Student: The target is a bacterial single-stranded DNA-binding protein: MYINKAMVYGNLTRDPEMKALPSGQQVTSFSLATNRVWKDKSGAKQESVDYHNIVMFAKLAELAAQYLKKGSAVFIEGRMQTRSWDDPTGKKYRTEIIADTMQFGPRASGATASGGYTQATSSKGSAVPAHEPLETIEYPEEDINPDDIPF

The starting nanobody is: EVQLVESGGGLVQPGGSLRLSCAASRFISDFFFMYWVRQAPGKGLEWVSEIDQDGSSTKYPDSVKGRFTISRDNAKNTLYLQMNSLRPEDTAVYYCAAFDFVWDGDSLSLFDYRGQGTLVTVSS

A model of the two together, with the target as the first chain:
């Protein structure tokens, strides 16, 4: 039995890049930043960031390019693959996550395809100004629907 | 640097078969997609097959579907194109091609590699 599975949830460091191949096959790639916070043996709070190279194809690639941008939160599940090649400076290695599934994270204000109707809602989110409650990472709804934005 | 070298072209009668090979200077398993493309005399490039990294997905345009088969042999580091039921319209220079992706920390670059080609002539 062999298992090669990666799951990461984080934020894009740049807008995704999509290219089309001669057959019309689409490829999209981007980097995800994931944070890790823990306490060391002395109780001091520690923090680090890891970056993951994501590659996806076909319909998934199209959706990512259409809906994600720098700073977007996304959940990626897939397999890891390490490539190697020689260049003038020596042998190089690159590990990528080849995505099988993608789930969008909570939208930042003004990020929706529906024109940003995610402003504070009458769910009584409130009288709180839309500008104040930011930077919360939540799991996405099951599907990104421009007309259906929860808070 | 990637070098691709095609071989196996030649003269064949209509209805005949031919097998093209492509040897690579880098492991072909490193490319997410490899292709055969062709250029008939006086025409532009036409893709004629695509194979994914593990060989689980192959694609063909309608002009060759059912007659051509792309395959790969990782042990020999070689890509193949089996061409059956050849027609005069299949006469072309056939090129092996590969696409690669390079992330430099800020942007993703797409690179394509293509060999020098091998001539296939289909005529009586």
């Amino acid at each position: 039995m062999y298992i090669n599975k990666a799951m990461v949830y984080g934020n894009l460091t740049r807008d995704p890049e999509m290219k089309a191949l001669p057959s019309g096959q689409q490829v999209t790639s981007f980097s995800l930043a994931t944070n890790r916070v823990w306490k060391d043996k002395s109780g001091a709070k520690q923090e680090s960031v890891d970056y993951h190279n994501i590659v996806m194809f076909a319909k998934l690639a199209e959706l990512a390019a259409q809906y994600l941008k720098k700073g977007s939160a996304v959940f990626i599940e897939g397999r890891m693959q390490t490539r190697s090649w020689d260049d003038p400076t020596g042998k190089k290695y690159r590990t990528e996550i080849i995505a099988d599934t993608m789930q969008f994270g909570p939208r930042a204000s003004g990020a929706t395809a529906s024109g940003g109707y995610t402003q504070a809602t009458s769910s009584k989110g409130s009288a709180v100004p839309a500008h104040e409650p930011l930077e919360t990472i939540e799991y996405p709804e099951e599907d990104i629907n421009p007309d259906d934005i929860p808070f | 640097e990637v070098q691709l070298v095609e071989s196996g072209g030649g003269l064949v009668q209509p209805g005949g078969s031919l097998r093209l090979s492509c040897a690579a200077s880098r492991f072909i398993s490193d490319f997410f997609f490899m292709y055969w493309v062709r250029q008939a005399p006086g025409k532009g490039l036409e893709w004629v097959s695509e194979i994914d990294q593990d060989g689980s997905s192959t694609k063909y345009p309608d002009s060759v579907k059912g007659r051509f088969t792309i395959s790969r042999d990782n042990a020999k580091n070689t890509l193949y194109l089996q061409m059956n039921s050849l027609r005069p319209e299949d006469t072309a220079v056939y090129y092996c091609a590969a696409f690669d992706f390079v992330w430099d920390g800020d942007s993703l670059s797409l690179f394509d590699y293509r060999g020098q080609g091998t001539l296939v002539t289909v005529s009586s």

Every structure and change in binding here comes from a computer prediction for that variant, and none is measured.

Numbering straight along each chain, the first design is F101->I/D106->E, in the binder's CDR3. F101 rests on target V27 and makes a backbone hydrogen bond to R83, while D106 forms a salt bridge with target R14. Which way does affinity shift?

Tutor: Neither way; predicted affinity is about the same, so the start remains the current lead. The pose shifts, with I101 keeping the backbone bond and meeting target V55, while E106 finds no steady partner. The swaps could each be neutral, or they could cancel.

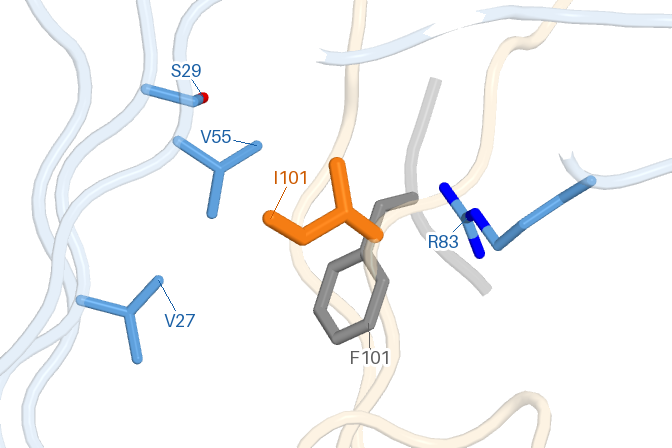
F101->I is shown with target V27, S29, V55 and R83, with the old side chain gray, the new one orange and the target's residues blue. Here and below, any dashes link polar atoms that lie close in one sampled model; the text follows the consensus of the predictions, so the two can differ.

Student: In CDR1, F33 lies against target L21, Q25 and F57, and in CDR3, W103 has a backbone hydrogen bond to target R94. Would F33->T/W103->T be preferred over the current lead?

Tutor: No, the lead is predicted to bind better. The variant cannot be placed reliably on the target. Threonine probably covers too little surface to replace an aromatic ring, though either swap could be responsible.

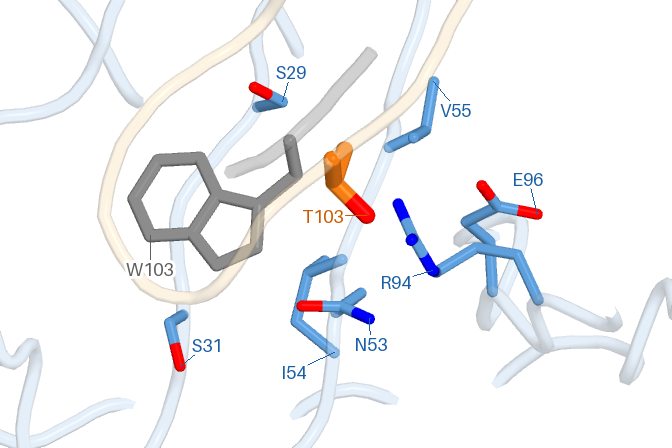
W103->T is shown with target residues including S31, N53, R94 and E96.

Student: Binder F32 touches target F57, Q81, R83 and I98, sharing F57 with its neighbour F33. How does F32->D/F33->I rate?

Tutor: Most likely harmful to predicted binding. No dependable pose emerges. A charge facing hydrophobic target F57 and I98 may be costly, as may the loss of two adjacent rings.

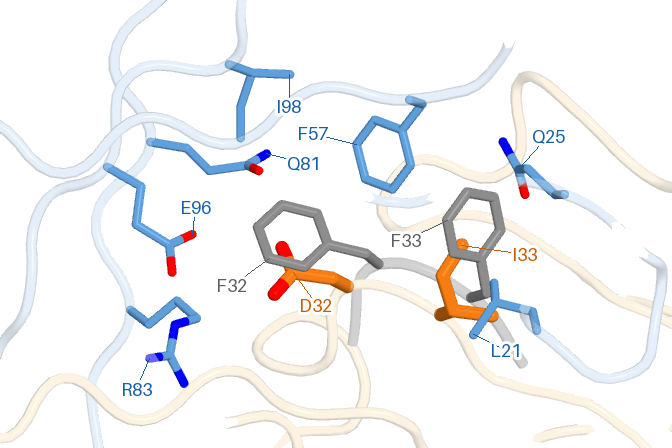
F32->D/F33->I is shown with target residues including L21, F57, R83 and I98.

Student: CDR3's L108 sits on target E17 and S29, with a backbone hydrogen bond to E17. Does F32->A/L108->V, which also replaces that ring beside target I98, make a better binder?

Tutor: No, the prediction is a worse one, with an uncertain pose. Alanine may leave a hollow where the ring was, but this design cannot separate the two swaps.

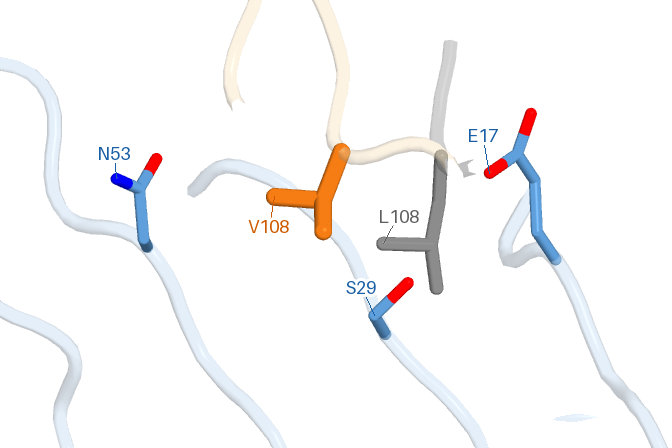
L108->V is shown with target E17, S29 and N53.

Student: CDR1's Y35 leans on target P22, beside the L21 that binder F33 covers. Does F33->Q/Y35->M outperform the current lead?

Tutor: No, it is predicted to underperform, and its placement is unclear. Two flexible side chains, one of them polar, plausibly fit this largely nonpolar patch less well than rigid rings.

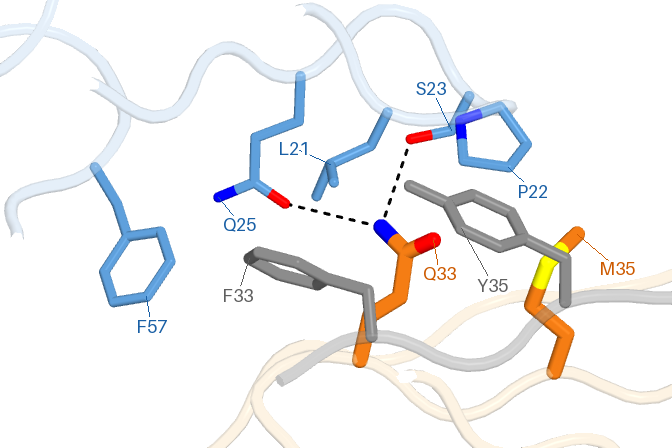
F33->Q/Y35->M is shown with target L21, P22, S23, Q25 and F57.

Student: Framework E50 touches and hydrogen-bonds to target S23, and CDR3's F99 contacts target L21 and P22. Should we expect E50->R/F99->Y to improve the binder?

Tutor: No, expect a large decline. There is no trustworthy pose to inspect. Arginine adds length and reverses the charge beside the target loop, while tyrosine brings a hydroxyl to a nonpolar contact, and either might disturb the fit.

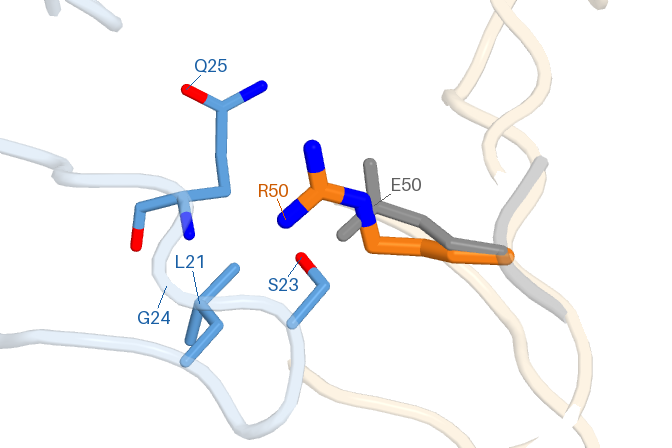
E50->R, overlaid on the earlier design's pose, is shown with target L21, S23, G24 and Q25.

Student: E50->Y changes only that partner of target S23. Which way does affinity move?

Tutor: Sharply downward in the prediction, again without a reliable pose. This time the loss belongs to position 50 alone. Both replacements are bulkier than glutamate and lack its carboxylate, so crowding or a lost hydrogen bond would fit both results.

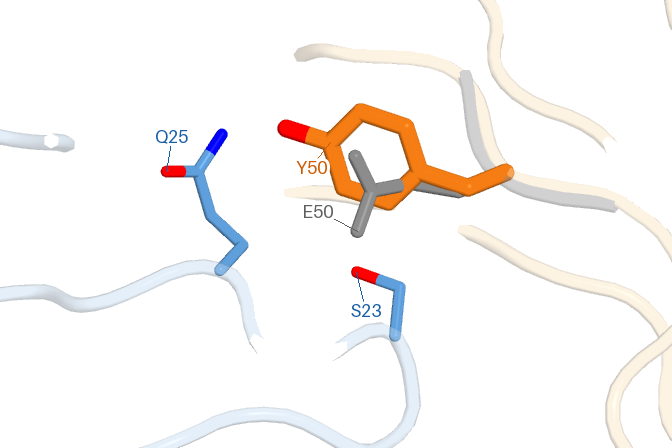
E50->Y, overlaid on the earlier design's pose, is shown with target S23 and Q25.

Student: Back to binder F101, with its ring on target V27 and its backbone bonded to R83. Would F101->I alone be preferred?

Tutor: Yes, it is predicted to bind better and becomes the current lead. I101 keeps the backbone bond and nestles against target S29 and V55. The pose shifts, bringing binder F32, F33 and F99 against target E96, V27 and K19 respectively, while binder D106 loses its salt bridge and L108 its backbone bond.

The smaller, branched side chain may let the binder settle better on the target's strands. D106->E apparently cancels this gain in the first design, although the salt bridge cannot explain that, since both variants lack it.

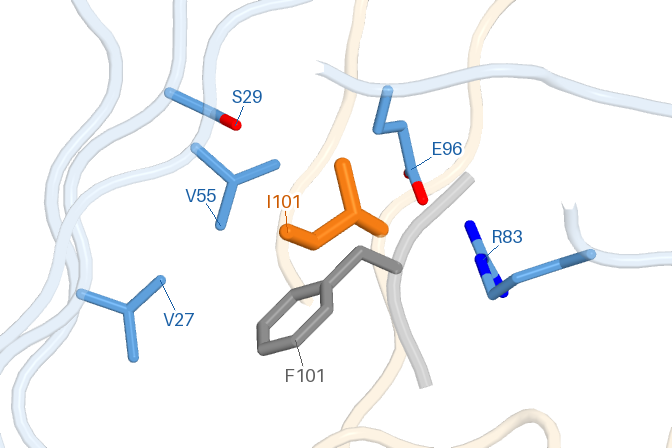
F101->I is shown with target V27, S29, V55, R83 and E96.

Student: Binder Y35 now touches target L21 as well as P22. How does Y35->M rate by itself?

Tutor: Harmful, by the prediction. Methionine reaches target L21, P22 and S23, and binder E50 and I101 gain contacts, but binder R26 leaves target W85 and F32 leaves target E96. The ring may help hold the whole binder in position.

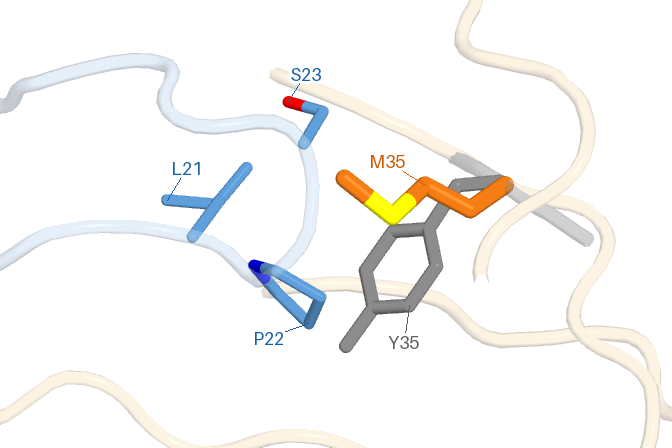
Y35->M is shown with target L21, P22 and S23, with the old binder overlaid on the new pose.

Student: Binder I101 sits on target S29 and V55, and W103 on target S31, N53 and R94, each with its backbone bond. Does I101->Q/W103->Y make a better binder?

Tutor: No, a far worse one is predicted, with no convincing pose. A polar amide may suit target V55 poorly, and tyrosine offers less surface than tryptophan, but their shares of the loss are unknown.

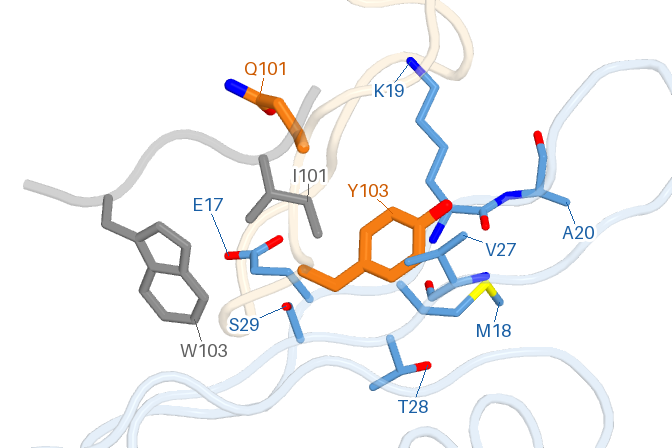
I101->Q/W103->Y, overlaid on the earlier design's pose, is shown with target residues including E17, K19, V27 and S29.

Student: Binder D106 now only grazes target R14, whereas W103 has that broad footprint. Is it fair to say W103->P/D106->T outperforms the current lead?

Tutor: No, it underperforms in the prediction. T106 makes backbone hydrogen bonds to target T13 and S31, but P103 touches only target R94, and binder F33 slips off target V27. The new bonds probably cannot repay the loss of the large ring.

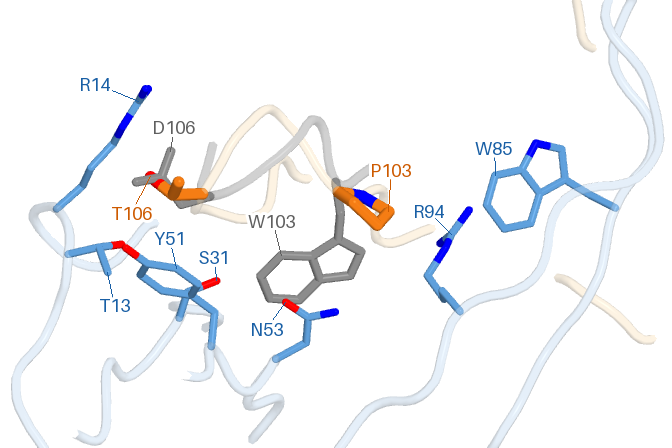
W103->P/D106->T is shown with target residues including T13, R14, S31, N53 and R94.

Student: Binder F33 now spans target L21, Q25, V27 and F57, with D106 still just brushing target R14. Should we expect improvement from F33->V/D106->E?

Tutor: No, expect a steep decline. The pose is uncertain, but valine is probably too short to span that patch. D106->E may contribute too, given its earlier showing.

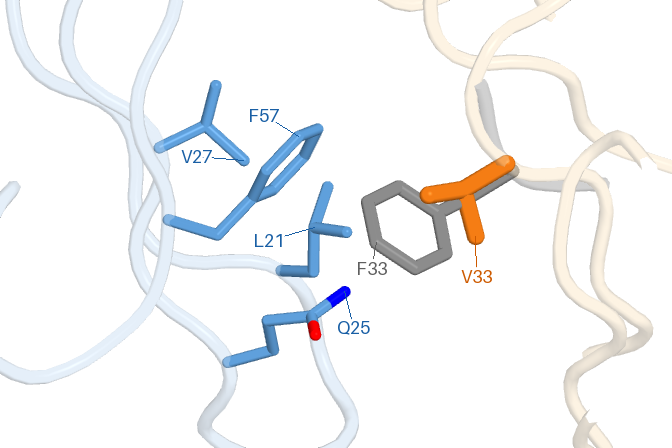
F33->V is shown with target L21, Q25, V27 and F57.

Student: CDR1's D30 has a backbone hydrogen bond to target R83. Where does affinity go with D30->Y/D106->K, which also reverses the charge near target R14?

Tutor: Upward; predicted affinity rises, and this becomes the current lead. Y30 hydrogen-bonds to target R83 and lies against both R83 and W85, while K106 makes a backbone hydrogen bond to target R14. Binder R26 also no longer sits near the like charge of target R83. The added aromatic packing is a plausible reason, though neither swap is tested alone.

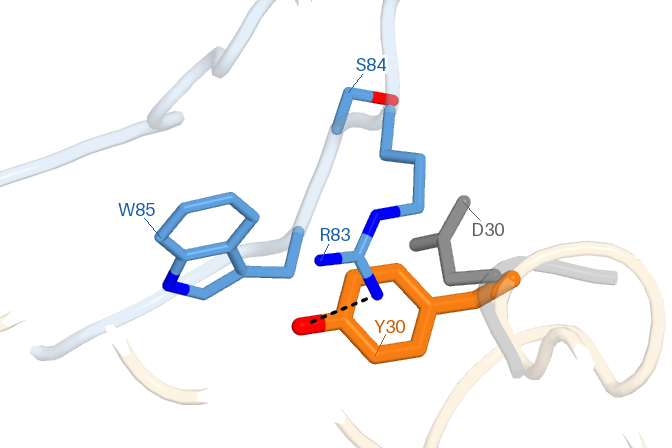
D30->Y is shown with target R83, S84 and W85.

Student: CDR1's R26 rests on target W85, and CDR3's L110 on target E17, M18, K19 and V27. Would R26->W/L110->F be preferred?

Tutor: No, the current lead is predicted to bind better. W26 still meets target W85, and F110 keeps its neighbours except target V27. Binder Y30 even gains hydrogen bonds, so the contacts do not clearly explain the decline.

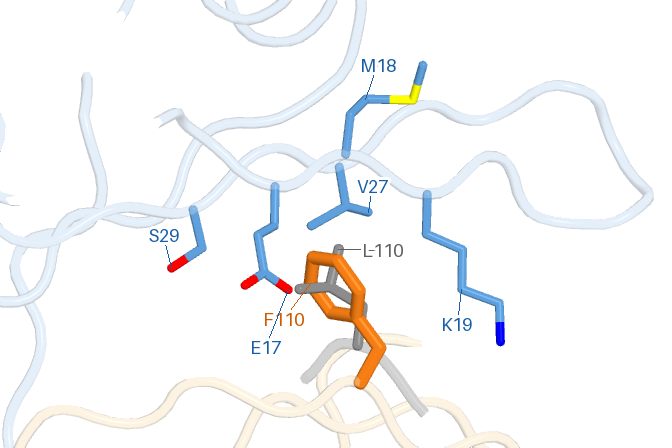
L110->F is shown with target E17, M18, K19, V27 and S29.

Student: Binder K106 has its backbone bond to target R14, and L108 lies on target E17 and S29. How does K106->D/L108->V rate?

Tutor: Most likely beneficial to predicted binding, so both swaps are kept. The restored D106 touches target T13 and R14, with a hydrogen bond to the first and a salt bridge to the second. V108 keeps leucine's partners, and binder S107 reaches target R14, though binder I101, W103 and L110 each give up a contact. Aspartate complements arginine, and the smaller valine may help the loop bring them together, but the credit cannot be divided.

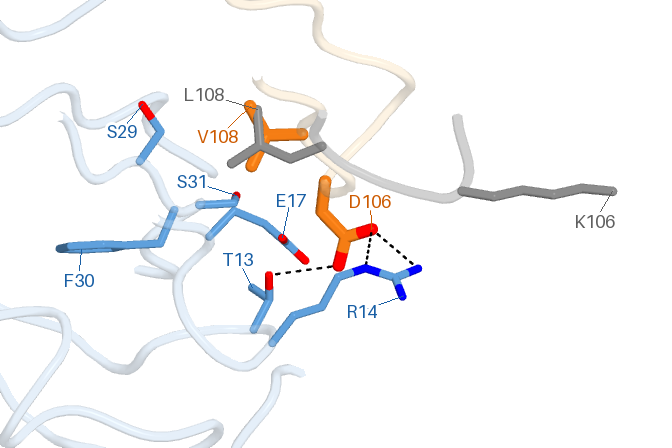
K106->D/L108->V is shown with target residues including T13, R14, E17 and S29.

Student: Binder W103 now covers target S29, F30, S31, N53, R94 and E96, hydrogen-bonding to E96, while V108 touches target E17 and S29. Does W103->R/V108->F outperform the current lead?

Tutor: No, it is predicted to fall far short. R103 forms a salt bridge with target E96 but sits near the positive R83 and R94. F108 adds backbone bonds to target E17 and K19, and new hydrogen bonds appear elsewhere, yet binder F32 and F99 lose some packing. Repulsion and lost aromatic contact probably outweigh the gains, and the bulk at 108 may also matter.

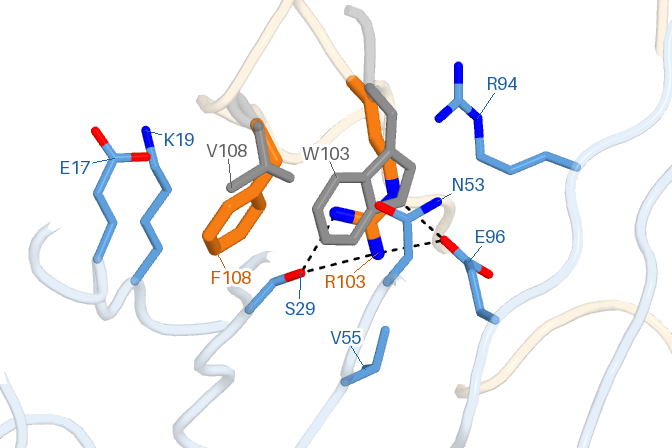
W103->R/V108->F is shown with target residues including E17, K19, S29, R94 and E96.

Student: Which design ranks best overall?

Tutor: The one carrying D30->Y/F101->I/L108->V, predicted to bind far better than the start and modelled with a confident interface: EVQLVESGGGLVQPGGSLRLSCAASRFISYFFFMYWVRQAPGKGLEWVSEIDQDGSSTKYPDSVKGRFTISRDNAKNTLYLQMNSLRPEDTAVYYCAAFDIVWDGDSVSLFDYRGQGTLVTVSS

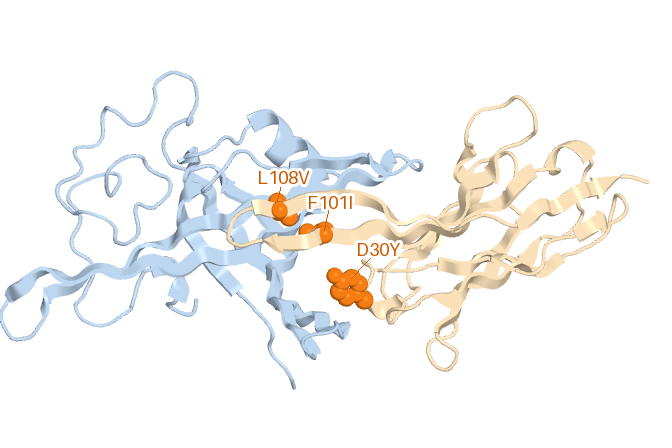
The whole final complex is shown with the target pale blue, the binder pale orange and the side chains that differ from the start as orange spheres.

Student: What does this target want from a binder?

Tutor: The predictions favor aromatic rings across its strands: binder Y30 on target R83 and W85, F32 and F33 around target F57, and W103 over target S31, N53 and R94. They favor compact, branched side chains at binder 101 and 108, facing target V55 and E17 respectively. The target's loops are best met by binder Y35 on P22, E50 at S23 and D106 at R14, while binder D100 and D112 pair with target R83 and K19.

They disfavor trading the rings at binder 32, 33 and 103 for small or polar side chains, bulk at 50, methionine at 35, glutamate at 106, and positive charge near target R83 and R94. The evidence is cleanest at 35, 50 and 101, where single swaps isolate the effect; the rest is inferred from paired swaps and modelled contacts.